Engineer: The binder covers a patch of helices and neighbouring loops on a bacterial DUF5615 domain-containing protein.

The target is: MKFLADENVPLPSAVLLRHLGWNVRHIAEDCPSEKDSAVMKIARDEERILITFDRDYGELIFKRMLPSPAGIIYLRFEPYYPSEAGEIIAGLIETGKINFMGKFTVIRNDGHIRQRPLPV

The starting binder, a nanobody numbered sequentially along its chain, is: QVQLVETGGGLVQAGGSLRLSCAASGNVGIIDIMGWYRQAPGKQRELVAAITLGGYTGYADSVQGRFTISRDNAKNAVYLQMNSLTPEDTAVYFCNAVQFDEEDPTKYYEYWGQGTQVTVSS

Folding the sequences together gives this model.
Amino acid sequence: MKFLADENVPLPSAVLLRHLGWNVRHIAEDCPSEKDSAVMKIARDEERILITFDRDYGELIFKRMLPSPAGIIYLRFEPYYPSEAGEIIAGLIETGKINFMGKFTVIRNDGHIRQRPLPV
Amino acid sequence: QVQLVETGGGLVQAGGSLRLSCAASGNVGIIDIMGWYRQAPGKQRELVAAITLGGYTGYADSVQGRFTISRDNAKNAVYLQMNSLTPEDTAVYFCNAVQFDEEDPTKYYEYWGQGTQVTVSS
Repeated sequence: MKFLADENVPLPSAVLLRHLGWNVRHIAEDCPSEKDSAVMKIARDEERILITFDRDYGELIFKRMLPSPAGIIYLRFEPYYPSEAGEIIAGLIETGKINFMGKFTVIRNDGHIRQRPLPV
Repeated sequence: QVQLVETGGGLVQAGGSLRLSCAASGNVGIIDIMGWYRQAPGKQRELVAAITLGGYTGYADSVQGRFTISRDNAKNAVYLQMNSLTPEDTAVYFCNAVQFDEEDPTKYYEYWGQGTQVTVSS
């Protein structure tokens, strides 16, 4: 699995996942201040799962029908510390019970996770 | 300032085991990630294993099931148990530590040990 962290994801979350051995690209390191549609195009072209706190990606996928990336992880909570998103994702991967590929995944910090297939 | 000291490297025959240790010293605050990387001659440095403060682990595919990483948070130490060693595991092994800045989410600090040689003979 390959990931793309949106600019709104704190760098420590991307660094944590990267040090655990995942291929993680962070928008702020290469392309700061990119628009959502451009970020989603990068994720699609590089076959990456997009990680974001931005609610607008659901509209781009399900209403505006932009081409889907490999997956989308929408973090629907206010983080308490910069690496929290990275730790939550690492924990979910470690369980082996969730597949982010081809899914729009909504994660809340109370433990609720909802997944919806991305349009092909 | 964080200083990392590796111990436990050496020469071992194929099929054997080694245990690497690394302790952090100096003005040691919270260390968020500790890990081991290795570099064989003519190759790029690669991840072997890492462990977060919360206990989440990552392993390179080539060592999965043979190597086990652990840490002792009270001692600020990380360990790598290496079993079923093969000549392809021959490399210099480097201890690594990462600290996230407490106030600036764009900053983190990375520290490296000097490395310890592991040689696996056939």

Analyst: Every structure and binding outcome here is a computational prediction, and none comes from an assay. All three CDR loops meet that patch.

Engineer: The binder's Ile33, in CDR1, rests against target Leu16 and His19, and its Tyr108, in CDR3, against target Leu11 and Val15. Would binding suffer with Ile33Tyr+Tyr108Trp?

Analyst: Yes, predicted binding suffers badly, and no reliable pose emerges. The larger rings may crowd the interface, though neither can be blamed alone.

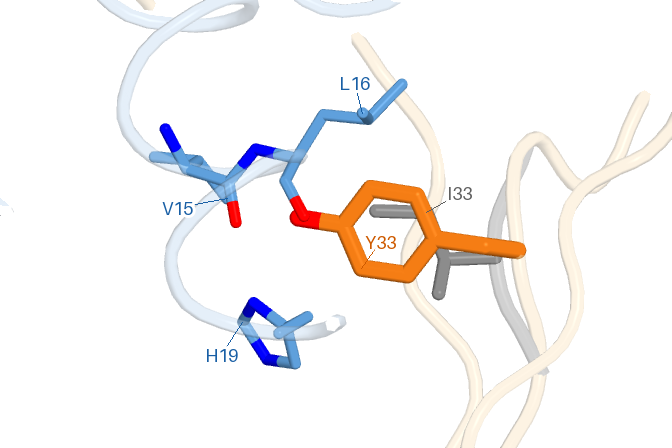
Ile33Tyr overlaid on the earlier pose, with the old side chain gray, the new one orange, and target Val15, Leu16 and His19 blue. Only one of the repeated predictions is pictured each time, with dashes for its possible hydrogen bonds; the text goes by what most predictions agree on, which may be fewer bonds.

Engineer: How would Ile33Val alone fare against that same Leu16 and His19?

Analyst: Likely on par with the start, which remains the current lead. Valine only grazes both, but binder Ala50 now meets target Leu20, perhaps compensating.

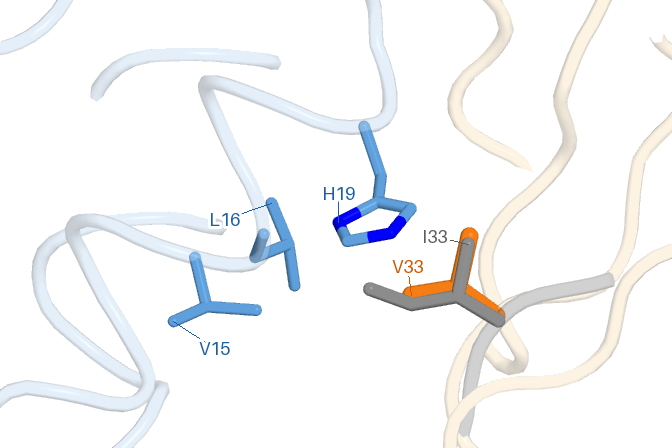
Ile33Val beside target Val15, Leu16 and His19.

Engineer: In CDR2, Tyr56 lies against target Ala90 and Gly91. Does Tyr56Asn improve the fit?

Analyst: Yes, predicted binding improves, making this the current lead. Asn56 still touches Ala90 and hydrogen-bonds to the side chain and backbone of target Glu87, while binder Thr57 gains a hydrogen bond to target Glu94. A compact amide apparently suits this acidic stretch better than a ring.

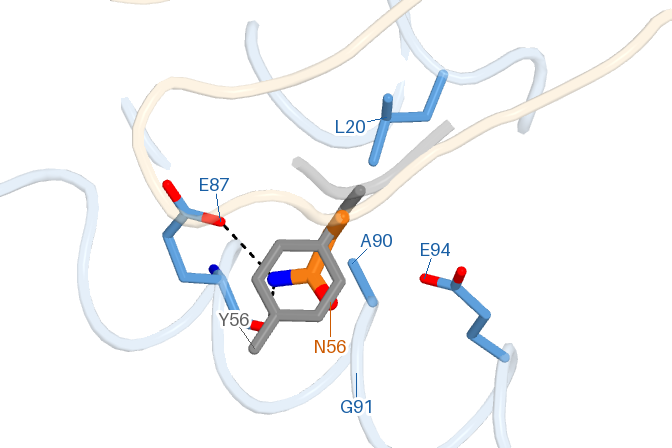
Tyr56Asn among target Glu87, Ala90, Gly91 and Glu94.

Engineer: Binder Asn56 and the backbone of Gly54 both hydrogen-bond to target Glu87. After Gly54Glu+Asn56His, does binding go down?

Analyst: Yes, it is predicted to drop. His56 touches target Ala90 and Gly91 and bonds to Glu94, but both positions lose their bonds to Glu87. Glu54 also sets a negative charge against that glutamate, probably adding repulsion.

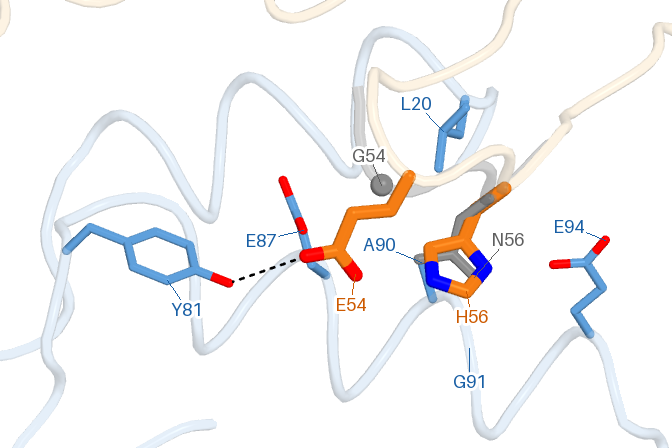
Gly54Glu+Asn56His near target Glu87, Ala90, Gly91 and Glu94.

Engineer: Thr52, in CDR2, contacts target Leu16 and Leu20 and, like binder Gly54, hydrogen-bonds to Glu87. Would Thr52Ile+Gly54Tyr hurt binding?

Analyst: Yes, the computed loss is large. Ile52 keeps the leucine contacts and Tyr54 leans on Glu87, but neither bonds to it. Binder Asn56 gains a bond to target Glu94 while losing Ala90 and the Glu87 backbone, and binder Thr57 loses its bond. Disruption of this polar network is a plausible cause.

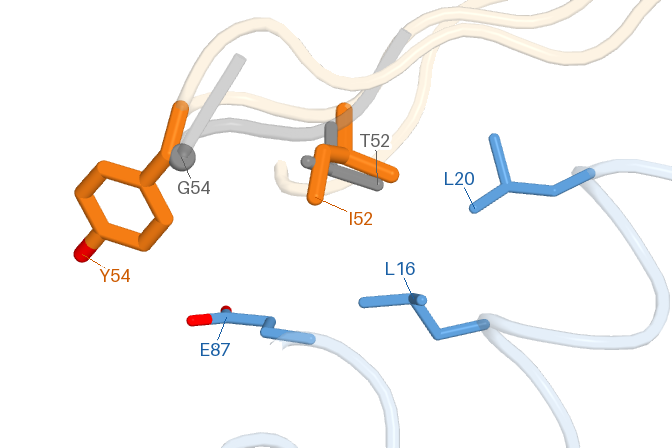
Thr52Ile+Gly54Tyr with target Leu16, Leu20 and Glu87.

Engineer: Binder Ile33 touches target Leu16 and His19, and binder Asn56 holds Glu87 and Ala90. How would Ile33Val+Asn56Arg compare with the current lead?

Analyst: It is expected to bind far worse, although Arg56 forms salt bridges with target Glu87 and Glu94. Val33 only brushes His19, and binder Thr57 loses its bond. Since valine alone is tolerated, I suspect the long arginine, or the combination.

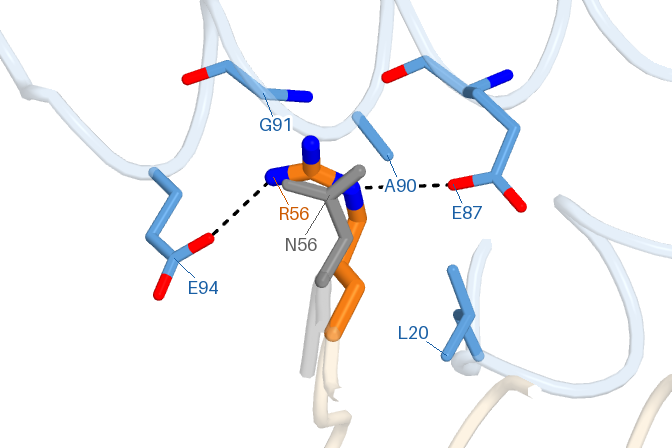
Asn56Arg among target Leu20, Glu87, Ala90 and Glu94.

Engineer: Pro105, in CDR3, sits on target Pro82. Does Pro105Glu improve complementarity?

Analyst: No, modelled binding is about the same, so the current lead stays. Glutamate touches target Pro10 as well as Pro82, suggesting this contact does not need a proline ring.

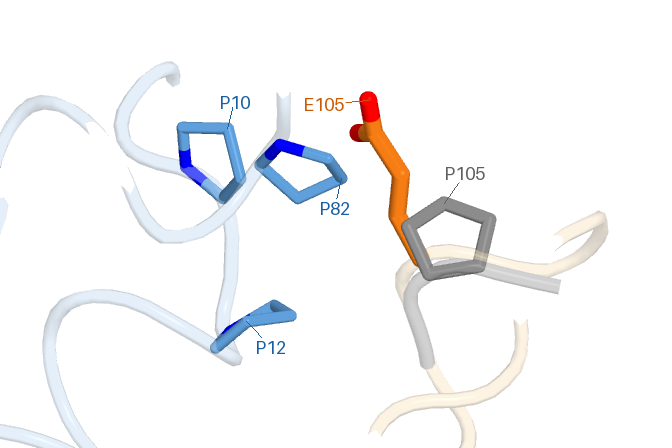
Pro105Glu near target Pro10, Pro12 and Pro82.

Engineer: Tyr59, at CDR2, skims target Leu20, while binder Ile33 covers Leu16 and His19. Does binding fall after Ile33Trp+Tyr59Phe?

Analyst: Yes, predicted binding falls steeply, with no dependable pose. Tryptophan may be too large for position 33, but this pair does not isolate it.

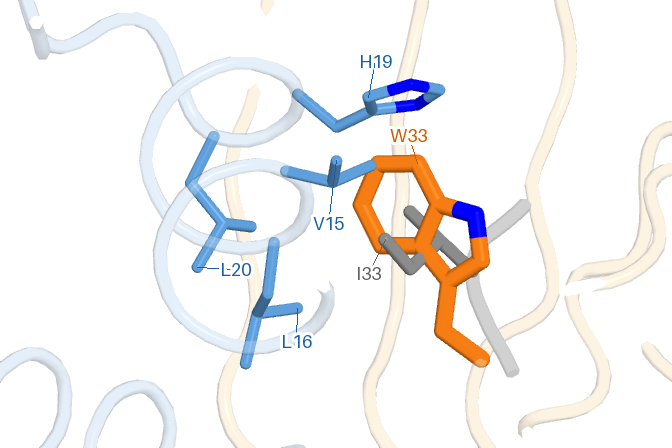
Ile33Trp beside target Val15, Leu16, His19 and Leu20.

Engineer: Tyr59His+Pro105Glu changes the residues skimming target Leu20 and sitting on Pro82. Would binding suffer?

Analyst: No, it is predicted to improve, and both mutations enter the current lead. His59 still only skims Leu20, and Glu105 rests on Pro82. Pro105Glu alone is neutral, which points to histidine or the pairing, but the contacts do not explain the gain.

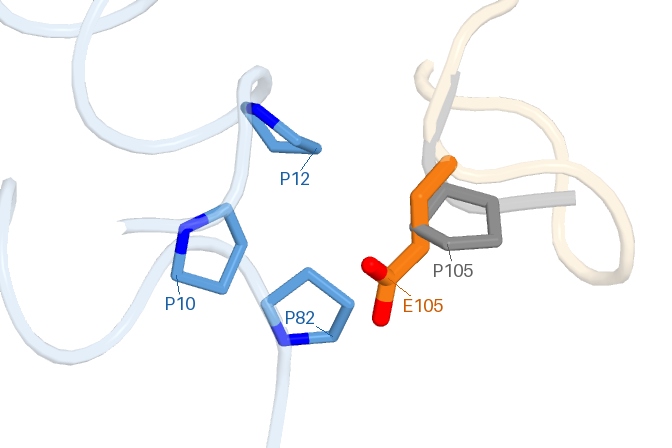
Pro105Glu with target Pro10, Pro12 and Pro82.

Engineer: Ala50, in CDR2, lightly touches target His19 and Leu20. Phe100, in CDR3, nestles against target Pro12, Val15 and Ser83. How would Ala50Arg+Phe100Ile fare?

Analyst: Far worse in the prediction, and the binder cannot be placed with confidence. Arginine may lack room, isoleucine may cover less surface than the ring, or both.

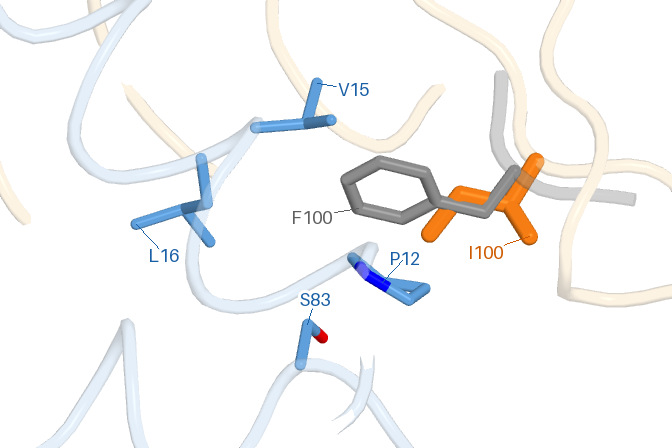
Phe100Ile overlaid on the earlier pose, by target Pro12, Val15, Leu16 and Ser83.

Engineer: With Phe100 on that patch and binder Glu105 on target Pro82, does Phe100Leu+Glu105Phe make a better fit?

Analyst: No, computed binding worsens greatly. Leu100 keeps target Pro12 and Val15 but loses Ser83, while Phe105 lies on Pro12 and Pro82. The ring at 100 may be needed to span the patch, though Phe105 could share the blame.

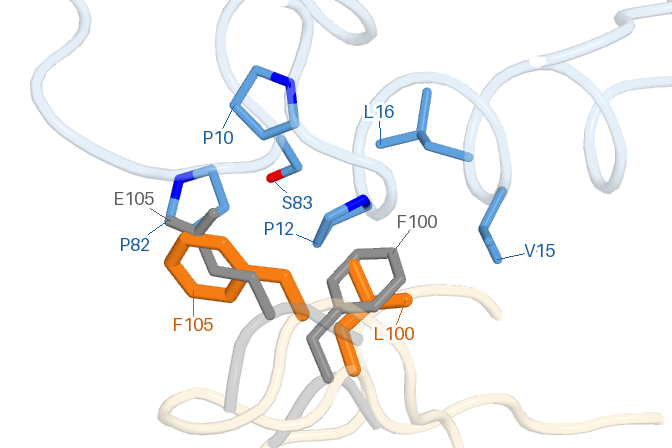
Phe100Leu+Glu105Phe with target Pro12, Val15, Pro82 and Ser83.

Engineer: Binder Gly58 and His59 scarcely reach target Leu20. After Gly58Arg+His59Tyr, does binding weaken?

Analyst: Yes, it is predicted to weaken sharply. Arg58 touches target Leu20 and Trp22 and bonds to the Leu20 backbone, while Tyr59 makes no lasting contact. These contacts do not explain the loss; perhaps the binder needs glycine's flexibility there.

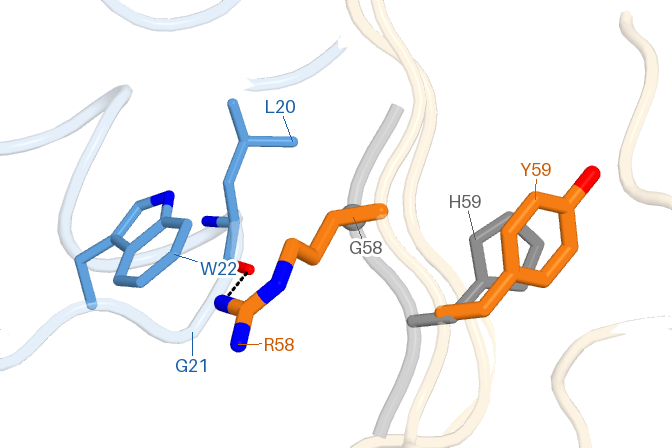
Gly58Arg+His59Tyr near target Leu20, Gly21 and Trp22.

Engineer: The current lead still has Ile33 on target Leu16 and His19, and Asn56 on Glu87 and Ala90. Would Ile33Val+Asn56Arg hurt in this background?

Analyst: Yes, modelled binding is far worse. Val33 hardly reaches His19, although binder Tyr37 and Asn96 now bond to it. Arg56 forms a salt bridge with target Glu94, but binder positions 52, 54 and 56 all lose their bonds to Glu87, which probably outweighs the gains.

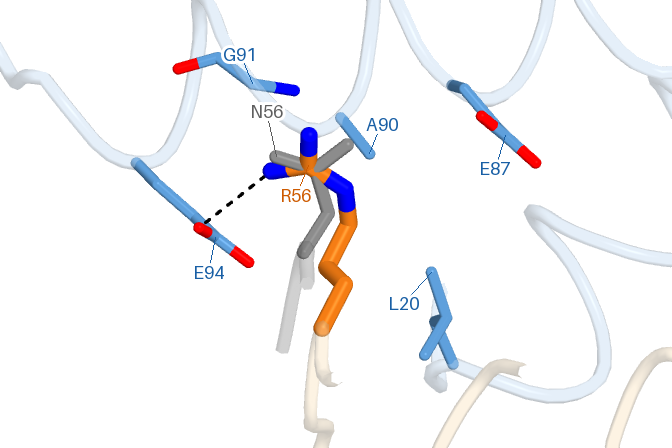
Asn56Arg with target Leu20, Glu87, Ala90 and Glu94.

Engineer: Binder His59 grazes target Leu20, and Glu105 meets target Pro82. How would a design carrying His59Tyr+Glu105Asp compare?

Analyst: It is expected to match the current lead, which stays. Tyr59 also grazes Leu20, and Asp105 touches target Pro12 and Pro82. Histidine therefore seems dispensable, at least alongside aspartate.

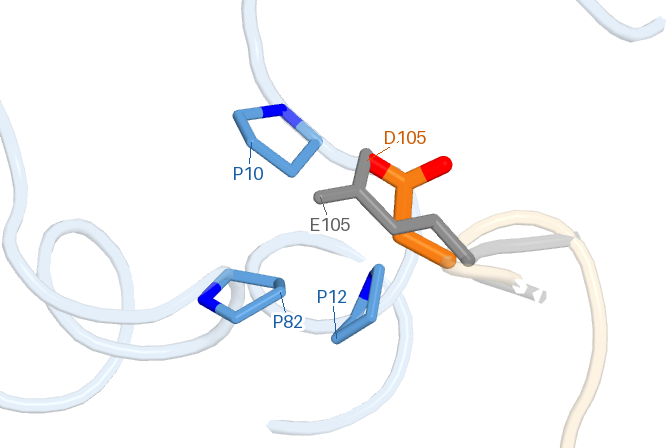
Glu105Asp near target Pro10, Pro12 and Pro82.

Engineer: In CDR2, Leu53 just reaches target Glu87, and the Gly54 backbone bonds to it. Does Leu53Lys+Gly54Leu improve complementarity?

Analyst: Yes, predicted binding improves, and this becomes the current lead. Leu54 trades the backbone bond for packing against Glu87, while Lys53 makes only slight contact. That packing, lysine's attraction to the acid, or both could be responsible.

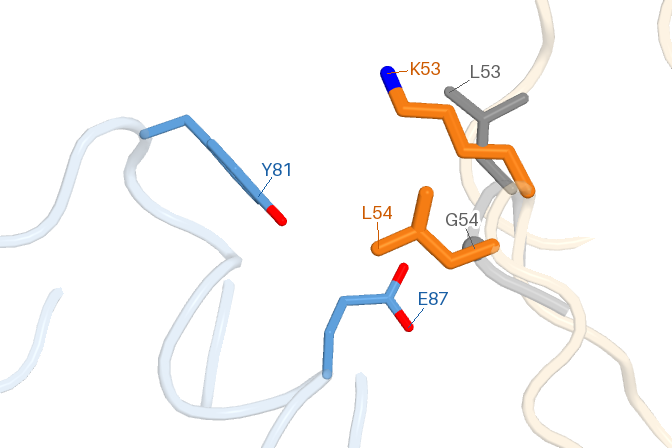
Leu53Lys+Gly54Leu beside target Tyr81 and Glu87.

Engineer: In CDR3, Thr106 brushes target Leu11, and Glu110 hydrogen-bonds to target His19. Does binding drop after Thr106Tyr+Glu110His?

Analyst: Yes, computed binding drops. Tyr106 still only brushes Leu11, and His110 hardly touches His19. The missing hydrogen bond is a plausible cause, though the mutations are not separated.

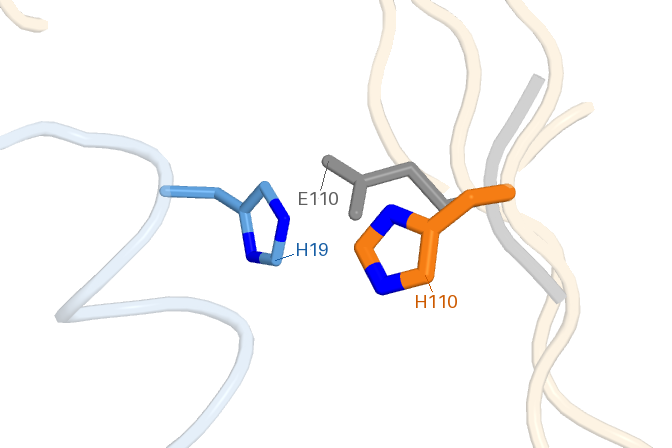
Glu110His facing target His19.

Engineer: Binder Ile33 lies on target Leu16 and His19, with Lys53 at the edge of target Glu87. Would binding suffer with Ile33His+Lys53Glu?

Analyst: Yes, the predicted loss is large, and there is no trustworthy pose. A polar ring may fit poorly against Leu16, and Glu53 may repel Glu87.

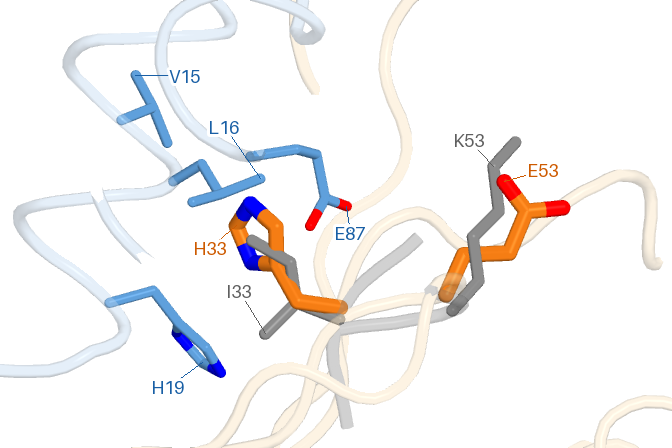
Ile33His+Lys53Glu with target Val15, Leu16, His19 and Glu87.

Engineer: Given those Ile33 contacts, and binder Glu105 on target Pro82, how would Ile33Val+Glu105Pro fare?

Analyst: About level in the prediction, so the current lead stays. Val33 keeps Leu16 and Pro105 keeps Pro82, which apparently preserves enough packing.

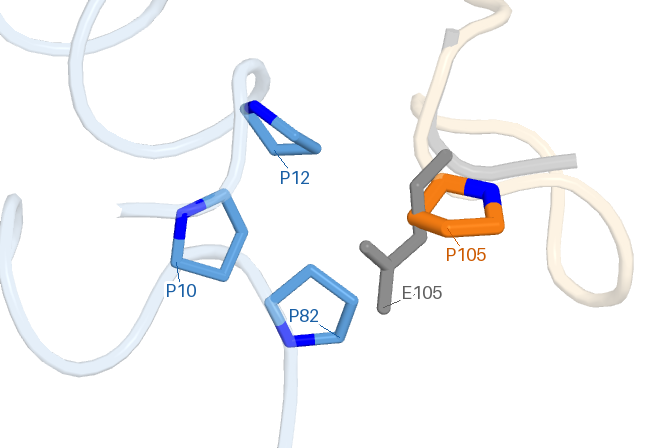
Glu105Pro near target Pro10, Pro12 and Pro82.

Engineer: Which design is best overall?

Analyst: The one carrying Leu53Lys+Gly54Leu+Tyr56Asn+Tyr59His+Pro105Glu. It has a confidently modelled interface and is predicted to bind far better than the start.

Its sequence is: QVQLVETGGGLVQAGGSLRLSCAASGNVGIIDIMGWYRQAPGKQRELVAAITKLGNTGHADSVQGRFTISRDNAKNAVYLQMNSLTPEDTAVYFCNAVQFDEEDETKYYEYWGQGTQVTVSS

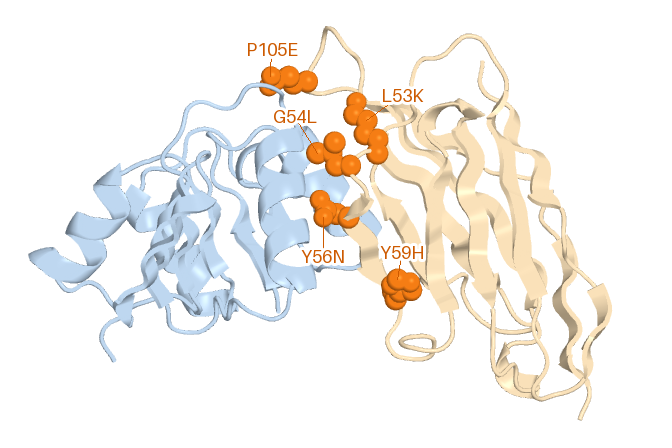
The whole final complex, with the target pale blue, the binder pale orange and side chains that differ from the start as orange spheres.

Engineer: What does this target want from a binder?

Analyst: Around target Pro12, Val15, Leu16 and His19, the predictions favor closely fitted hydrophobic side chains: isoleucine or valine at binder position 33, with Val98, Phe100 and Tyr108 retained, plus Glu110 to bond to His19. Facing target Glu87 and Glu94, they favor compact hydrogen-bonding residues, namely binder Thr52, Asn56 and Thr57, together with the Lys53 and Leu54 pair. Binder position 59 accepts histidine or tyrosine, and 105 accepts proline or an acid.

They disfavor designs with rings at 33, arginine at 50, 56 or 58, glutamate at 53 or 54, or replacements for Thr52, Phe100 or Glu110, although those warnings all come from paired mutations. Preserving the hydrogen-bond network around target Glu87 appears to matter more than adding salt bridges.